# Substitutions in a minibinder against a PemK/MazF family toxin

The target is a type II toxin-antitoxin system PemK/MazF family toxin from Lactobacillaceae.

Target sequence: MTQESEKIKKMEMWERRQEKLEERCLTDEEYVLQRYAFRGSIYLVEFGENIGVEISKKRPALVVSKNHFNKYSGNVIVVPLTKNLIKDDSKNLPKYPQHYFIYKSRYPFLDFDSCAECEQVRAISKMRVRKFLGNLSPHDVSIISKKLSKFIS

Starting binder sequence: SEEVLEQLANAAFMAFFAAEGDPEIKEKLKEAVRKFARGEISAEELIEIANAFFYELGKKGEIPIILVKEFDEGRDLFMKVLMEELSK

Structure prediction before any mutation:
């Protein structure tokens, strides 16, 4: 009951926030379209409250869509980062091939060592983007992009 | 490649935009772009430098998402500095 009650409260709070974000989309389309999130950049994103194991909450996310799409769309395509590093027991490596570890020692703008979870790729409205955090190296962006492509093709 | 150059332009622009009120950081970023053009630092090193500036500036608050027009202008500055150095 306490865990369920906590989730329902969070969903109710998110519903009010979601209404405000959608109101801006409905009343100022140009503001939404003019927001620009860059491929290879990590932003703090409001995923909100969702169902089951779907990505939720505010999390860093890597923009993986091409900048031409990012410039002209009200959406961007992102791979979220989590702090749950699921490792192969015998080696300090990701257990799943669609996961990629991103370390705070290399990217100090992250609060935690993080995992890019390519299976959680989704479109989001630019209105969900809170702030810019920093950029991944071209190498890391390329690796994550290839893991995503392999996972969905 | 063009994709790597575009990513570098984005990173450099974000640092230029964030440092608009700080001429010292702006000039340091221009010099970093020149070093990259001369082959003195790698693309990865340029990204690290830009991230370090973002980290320093972010200590005082959020760096906002930017508008498309402002990005195009900053990307042009990065390319101008790069091409000027390459033409020497």
């Amino acid at each position: 009951m306490t865990q369920e009650s906590e989730k329902i409260k969070k969903m109710e709070m998110w519903e009010r926030r979601q209404e405000k974000l959608e109101e801006r989309c409905l009343t100022d389309e140009e503001y939404v379209l003019q927001r620009y999130a860059f491929r290879g950049s990590i932003y703090l994103v409001e995923f909100g409250e969702n169902i089951g194991v779907e990505i939720s909450k505010k999390r860093p996310a890597l923009v993986v869509s091409k900048n031409h799409f990012n410039k002209y769309s009200g959406n961007v395509i992102v791979v979220p980062l989590t702090k749950n590093l699921i490792k192969d027991d015998s080696k300090n490596l990701p257990k799943y091939p669609q996961h990629y570890f991103i370390y705070k020692s290399r990217y100090p703008f992250l609060d935690f060592d993080s995992c890019a979870e390519c299976e959680q790729v989704r479109a989001i409205s630019k209105m969900r983007v809170r702030k810019f955090l920093g950029n991944l190296s071209p190498h890391d962006v390329s690796i994550i992009s290839k893991k995503l492509s392999k996972f969905i093709s | 490649s063009e994709e790597v150059l575009e990513q570098l332009a984005n990173a450099a622009f974000m640092a230029f935009f964030a440092a608009e009120g700080d001429p010292e950081i702006k000039e340091k970023l221009k010099e970093a772009v020149r070093k990259f053009a001369r082959g003195e630092i790698s693309a990865e090193e340029l990204i690290e430098i830009a991230n370090a500036f973002f980290y320093e500036l972010g200590k005082k608050g959020e760096i906002p998402i930017i508008l498309v027009k402002e990005f195009d202008e900053g990307r042009d500055l990065f390319m101008k500095v790069l091409m000027e150095e390459l033409s020497k």

All structures and outcomes here are computed predictions, not experimental measurements.

## Trial 1: N10S and N51Y

In the starting design, the first reference, binder N10 lies against target F38, while N51 contacts target F109 and hydrogen-bonds to the backbone of N135. Substituting serine and tyrosine is predicted to be harmful. The variant cannot be placed reliably on the target, and the two effects cannot be separated.

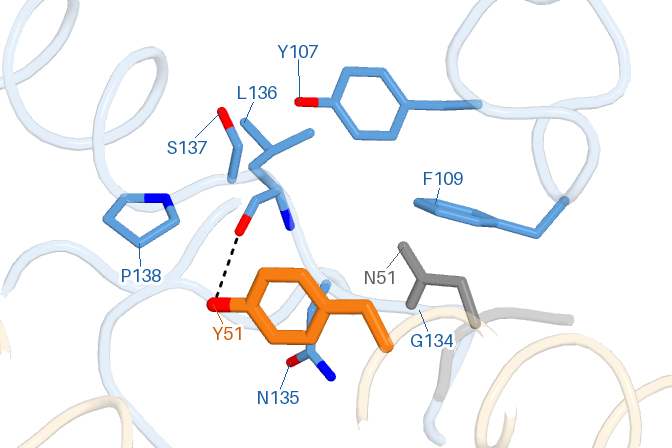
N51Y near target F109 and N135, with the old side chain gray, the new one orange and target residues blue. Here and below, any dashes link polar atoms that lie close in one sampled model; some don't hold up in repeat predictions, and the text doesn't count them.

## Trial 2: I65V

Binder loop residue I65 rests against target R35, Y36 and V129. Shortening it to valine is predicted to be harmless, and the reference stands. V65 loses Y36 but keeps the other contacts, which apparently suffice.

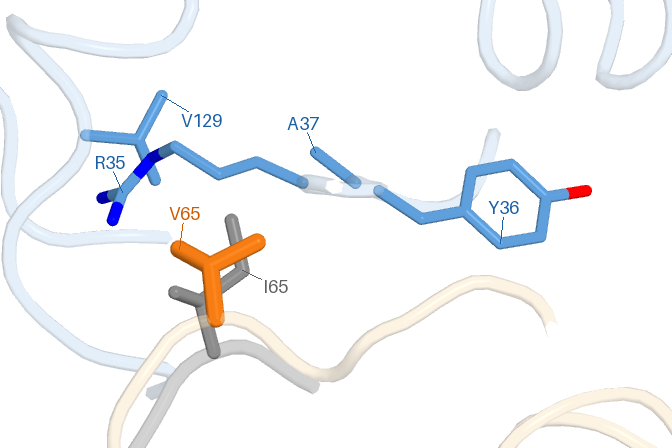
I65V beside target R35, Y36 and V129.

## Trial 3: N51D and I66P

Aspartate replaces binder N51, the partner of target N135, and proline replaces I66, which touches target F38 and shares a backbone hydrogen bond with Y36. Predicted binding is weaker. No dependable model of the complex emerges, and either substitution could be responsible.

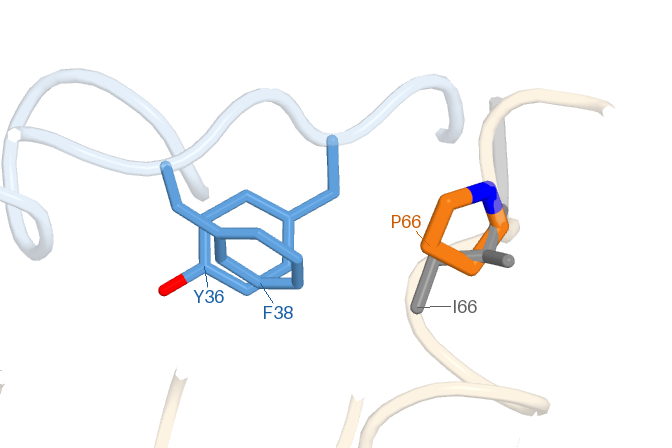
I66P beside target Y36 and F38.

## Trial 4: E62L

Binder loop residue E62 lies against target K131. Leucine here is computed to be unfavorable. Its contacts are uncertain, but an acidic side chain probably suits the neighboring lysine better than a hydrocarbon does.

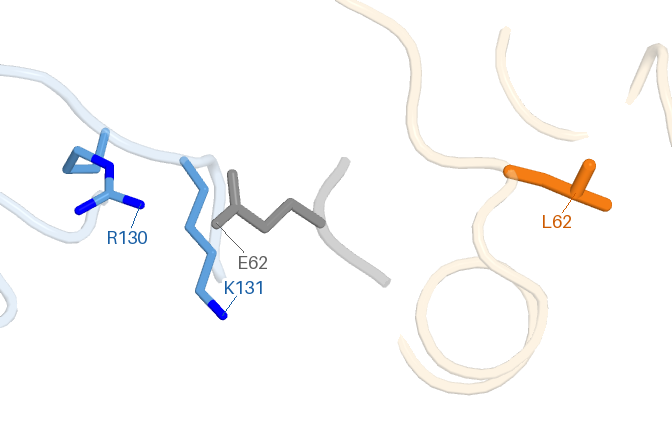
E62L laid onto the reference pose, near target R130 and K131.

## Trial 5: E3I and E6K

In the binder's first helix, E3 forms a salt bridge with target R39, and E6 hydrogen-bonds to target N67. With isoleucine and lysine in their places, predicted binding is much weaker. The binder's placement is unresolved. Losing negative charge near R39 is a plausible cause, though neither substitution is tested alone.

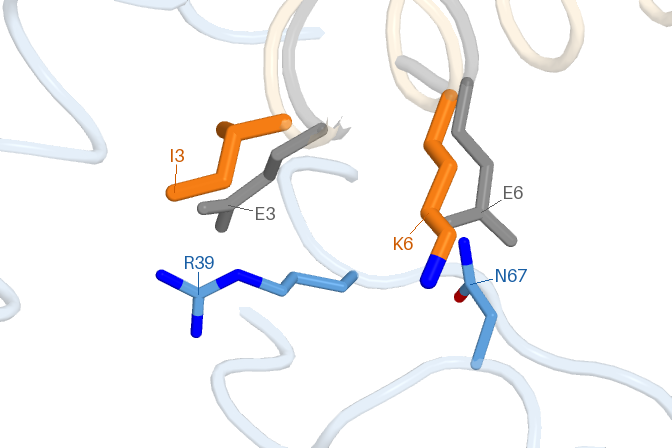
E3I and E6K with target R39 and N67.

## Trial 6: E3H, E44K and Y55F

Binder E3 pairs with target R39, while E44 and Y55, in the third helix, touch target S137 and F109 respectively. Together the three substitutions are predicted to be harmful. No reliable contacts can be read, but the removal of acidic groups may again contribute.

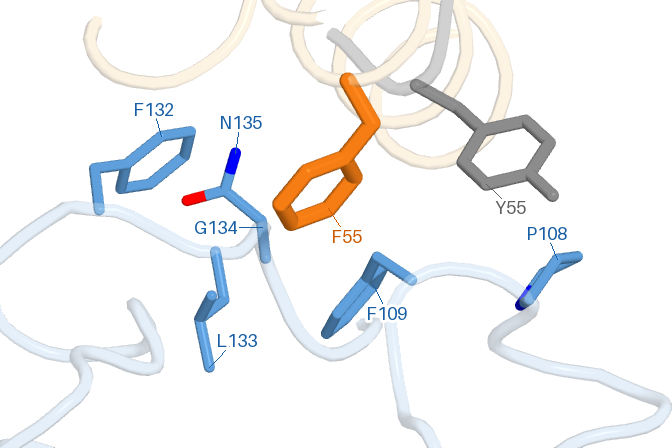
Y55F laid onto the reference pose, near target P108 and F109.

## Trial 7: I47Q, N51Q and D72Q

Glutamine replaces three binder residues: I47, which grazes target residues N135 to P138; N51, which bonds to the target backbone at N135; and D72, which forms a salt bridge with target K71. The combination is computed to be strongly unfavorable. Without a trustworthy structure, the loss cannot be traced to one site.

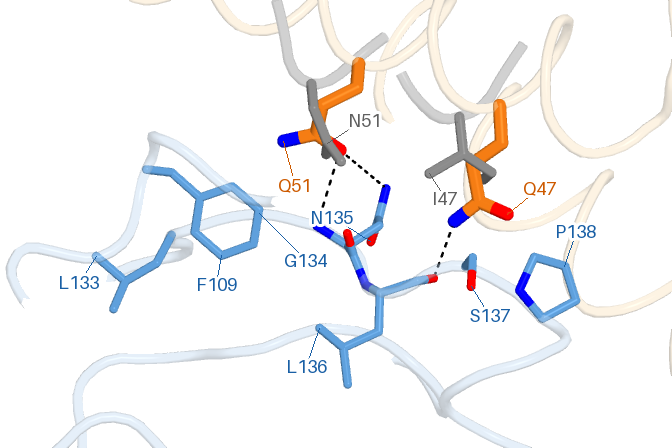
N51Q and I47Q near target F109, N135, S137 and P138.

## Trial 8: E44D

Binder E44 sits against target S137. Aspartate, one methylene shorter, is predicted to be helpful, and this variant becomes the reference. D44 keeps that contact, adding a salt bridge with target R106 and a hydrogen bond to the backbone of target H139. Binder I47 also settles against S137. The shorter side chain likely positions the same charge better.

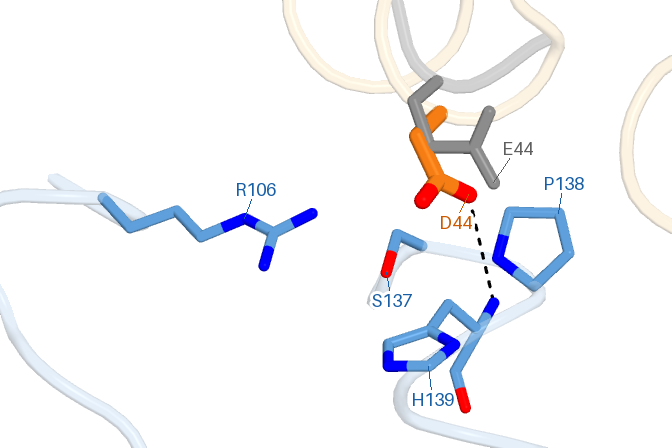
E44D with target R106, S137 and H139.

## Trial 9: E62D

In the new reference, binder E62 makes no persistent target contact. Aspartate leaves predicted binding about the same and is not carried forward. D62 forms a salt bridge with target K131, but binder Y55 loses contact with target P108, perhaps offsetting the gain.

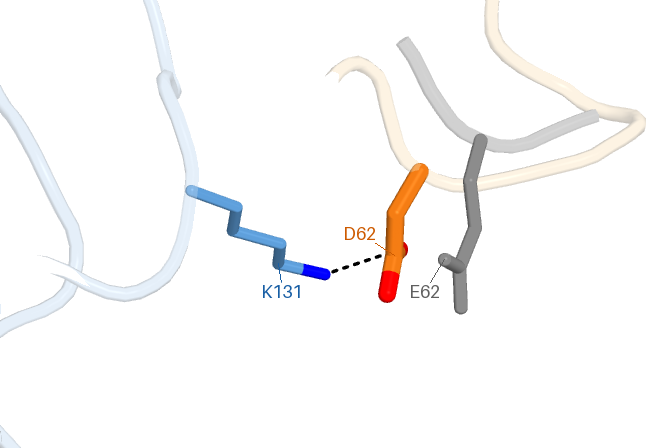
E62D beside target K131.

## Trial 10: I47M

Binder I47 now touches target N135, S137 and P138. Methionine at this position is computed to be unfavorable. It reaches the same residues, so the contacts do not explain the result; its greater flexibility may carry a cost.

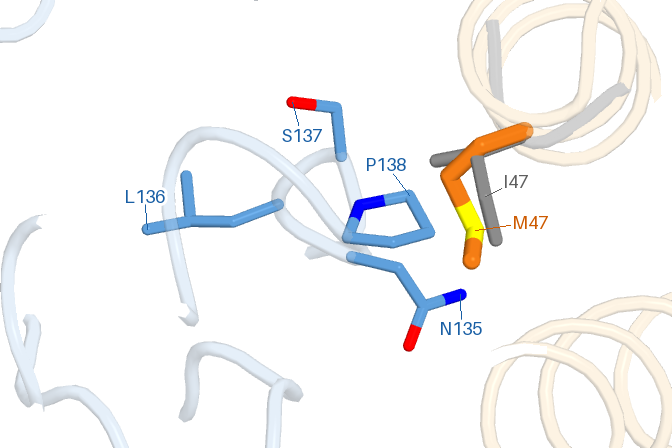
I47M against target N135, S137 and P138.

## Trial 11: N51L

Binder N51 contacts target F109 and hydrogen-bonds to the backbone of N135. Substituting leucine is predicted to be very harmful. No bound arrangement is modelled with confidence. Leucine is similar in size but lacks the amide, which suggests that the hydrogen bond matters.

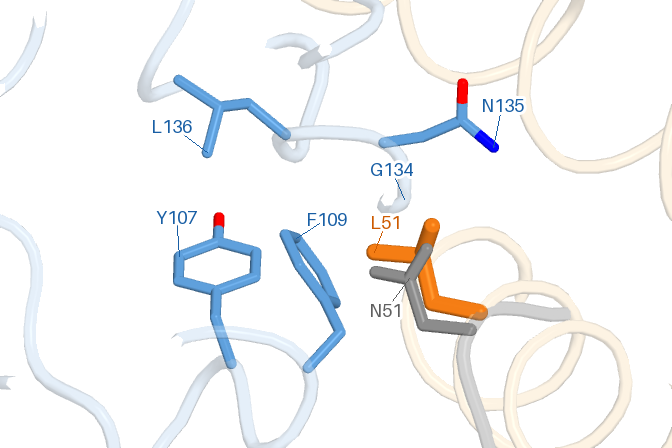
N51L laid onto the reference pose, near target F109 and N135.

## Trial 12: N51W, Y55I and F71Y

This trial changes binder N51 along with Y55, which covers target P108 and F109, and F71, which meets target Y36 and F38. Predicted binding is far weaker. The new contacts cannot be established. Losing the N51 amide could be enough, although the other substitutions may contribute.

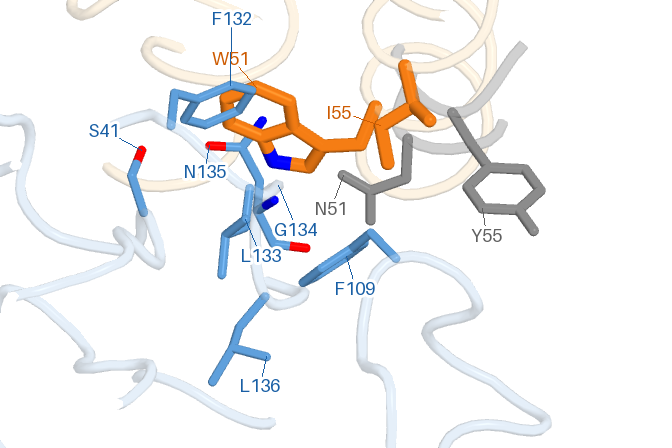
N51W and Y55I laid onto the reference pose, near target F109, F132 and N135.

## Trial 13: E6Q and N51Q

Binder E6 and N51 hydrogen-bond to target N67 and N135 respectively. Glutamine at both positions is computed to be unfavorable. Neither holds a stable contact, and the binder shifts: its F54 gains target F38 and N135, while its first helix loses contacts with target R39 and P138. The original polar pair may help hold the binder in register.

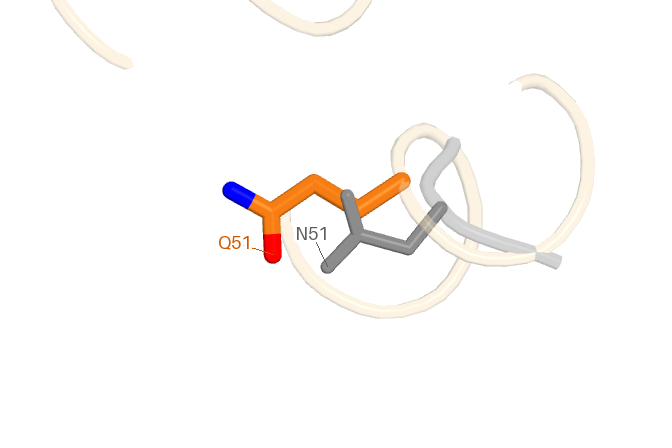
N51Q, with the old binder laid onto the new pose and no target residue close enough to draw.

## Trial 14: F13T, F54L and I65V

Binder F13 has no lasting target contact, F54 lies against target F132, and I65 touches target R35 and V129. With all three made smaller, predicted binding is much stronger, and the variant becomes the reference.

The substituted positions have unchanged partners. Elsewhere, binder N51 gains a hydrogen bond to target N135, E62 a salt bridge with target K131, and I63 a backbone hydrogen bond with target F132, while D44 and I47 lose target S137. Reduced bulk may let the loop seat better, but no single substitution can be credited.

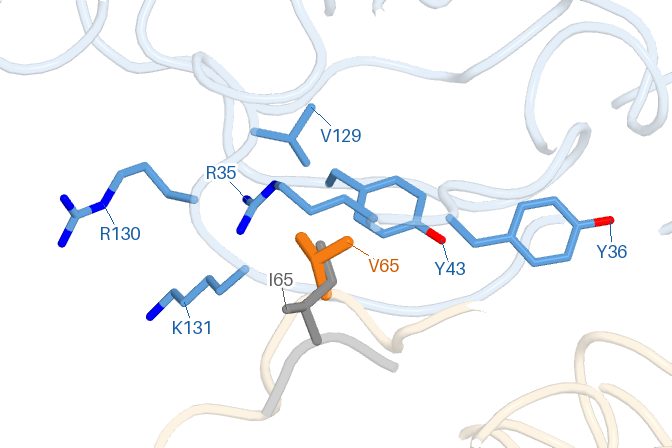
I65V among target R35, Y36, V129 and K131.

## Trial 15: E62D and F71A

Binder E62 now pairs with target K131, and F71, in the fourth helix, contacts target Y36 and F38. Shortening both is predicted to be helpful, and both substitutions enter the reference. D62 and A71 keep those partners, while binder T13 gains target F38 and binder I66 packs against target Y36. Alanine may let neighboring residues approach these rings, though its effect is not isolated.

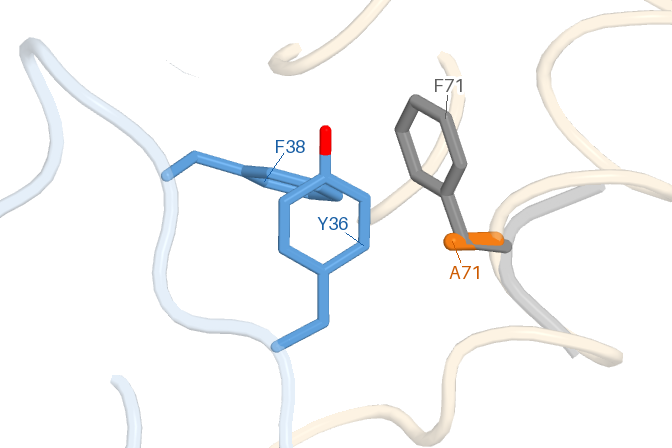
F71A beside target Y36 and F38.

## Trial 16: D44E, D62E and I66P

Binder D44 and D62 form salt bridges with target R106 and K131, and I66 lies against target Y36 and F38. Restoring both glutamates and introducing proline is predicted to be harmless, leaving the reference unchanged.

E44 loses its bridge, E62 keeps its own, and P66 retains only the backbone bond to Y36. Binder N10 gains hydrogen bonds to target R39 and N67, and I47 meets target P138. These gains may offset further losses, including the bonds from binder E6 to target N67 and from N51 to the target backbone.

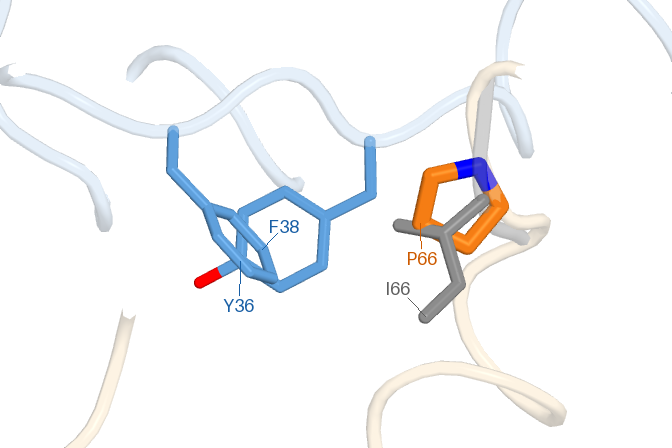
I66P next to target Y36 and F38.

## The design with F13T, E44D, F54L, E62D, I65V and F71A

The variant from trial 15 ranks best overall, with a confidently modelled interface and much stronger predicted binding than the start.

Final binder sequence: SEEVLEQLANAATMAFFAAEGDPEIKEKLKEAVRKFARGEISADELIEIANAFLYELGKKGDIPVILVKEADEGRDLFMKVLMEELSK

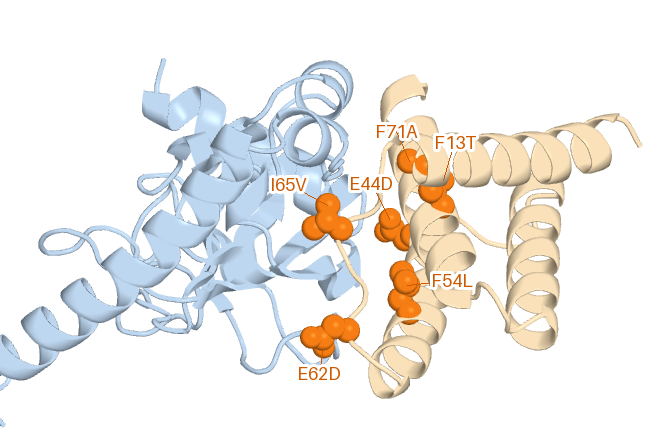
The final complex, with the target pale blue, the binder pale orange and side chains that differ from the start as orange spheres.

## What the target wants from a binder

The predictions favor asparagine at binder position 51, hydrogen-bonded to target N135. Every variant replacing it fares worse, although only leucine is tested alone. They also favor acids facing the target's basic residues: aspartate at 44 for R106, and either acid at 62 for K131. Binder E3 and D72, opposite target R39 and K71, and E6, opposite target N67, appear worth keeping, on evidence from combined substitutions only.

Around target Y36, F38 and F132, the best model uses nonpolar packing from binder M14, L54, I66 and A71, with backbone hydrogen bonds from I63, I66 and V68 securing the loop and the start of the fourth helix. Smaller side chains at 13, 54, 65 and 71 are favored in the combinations tried. The predictions argue against leucine at 62, methionine at 47, and combinations that replace the acids at 3, 6 or 44 with neutral or basic residues.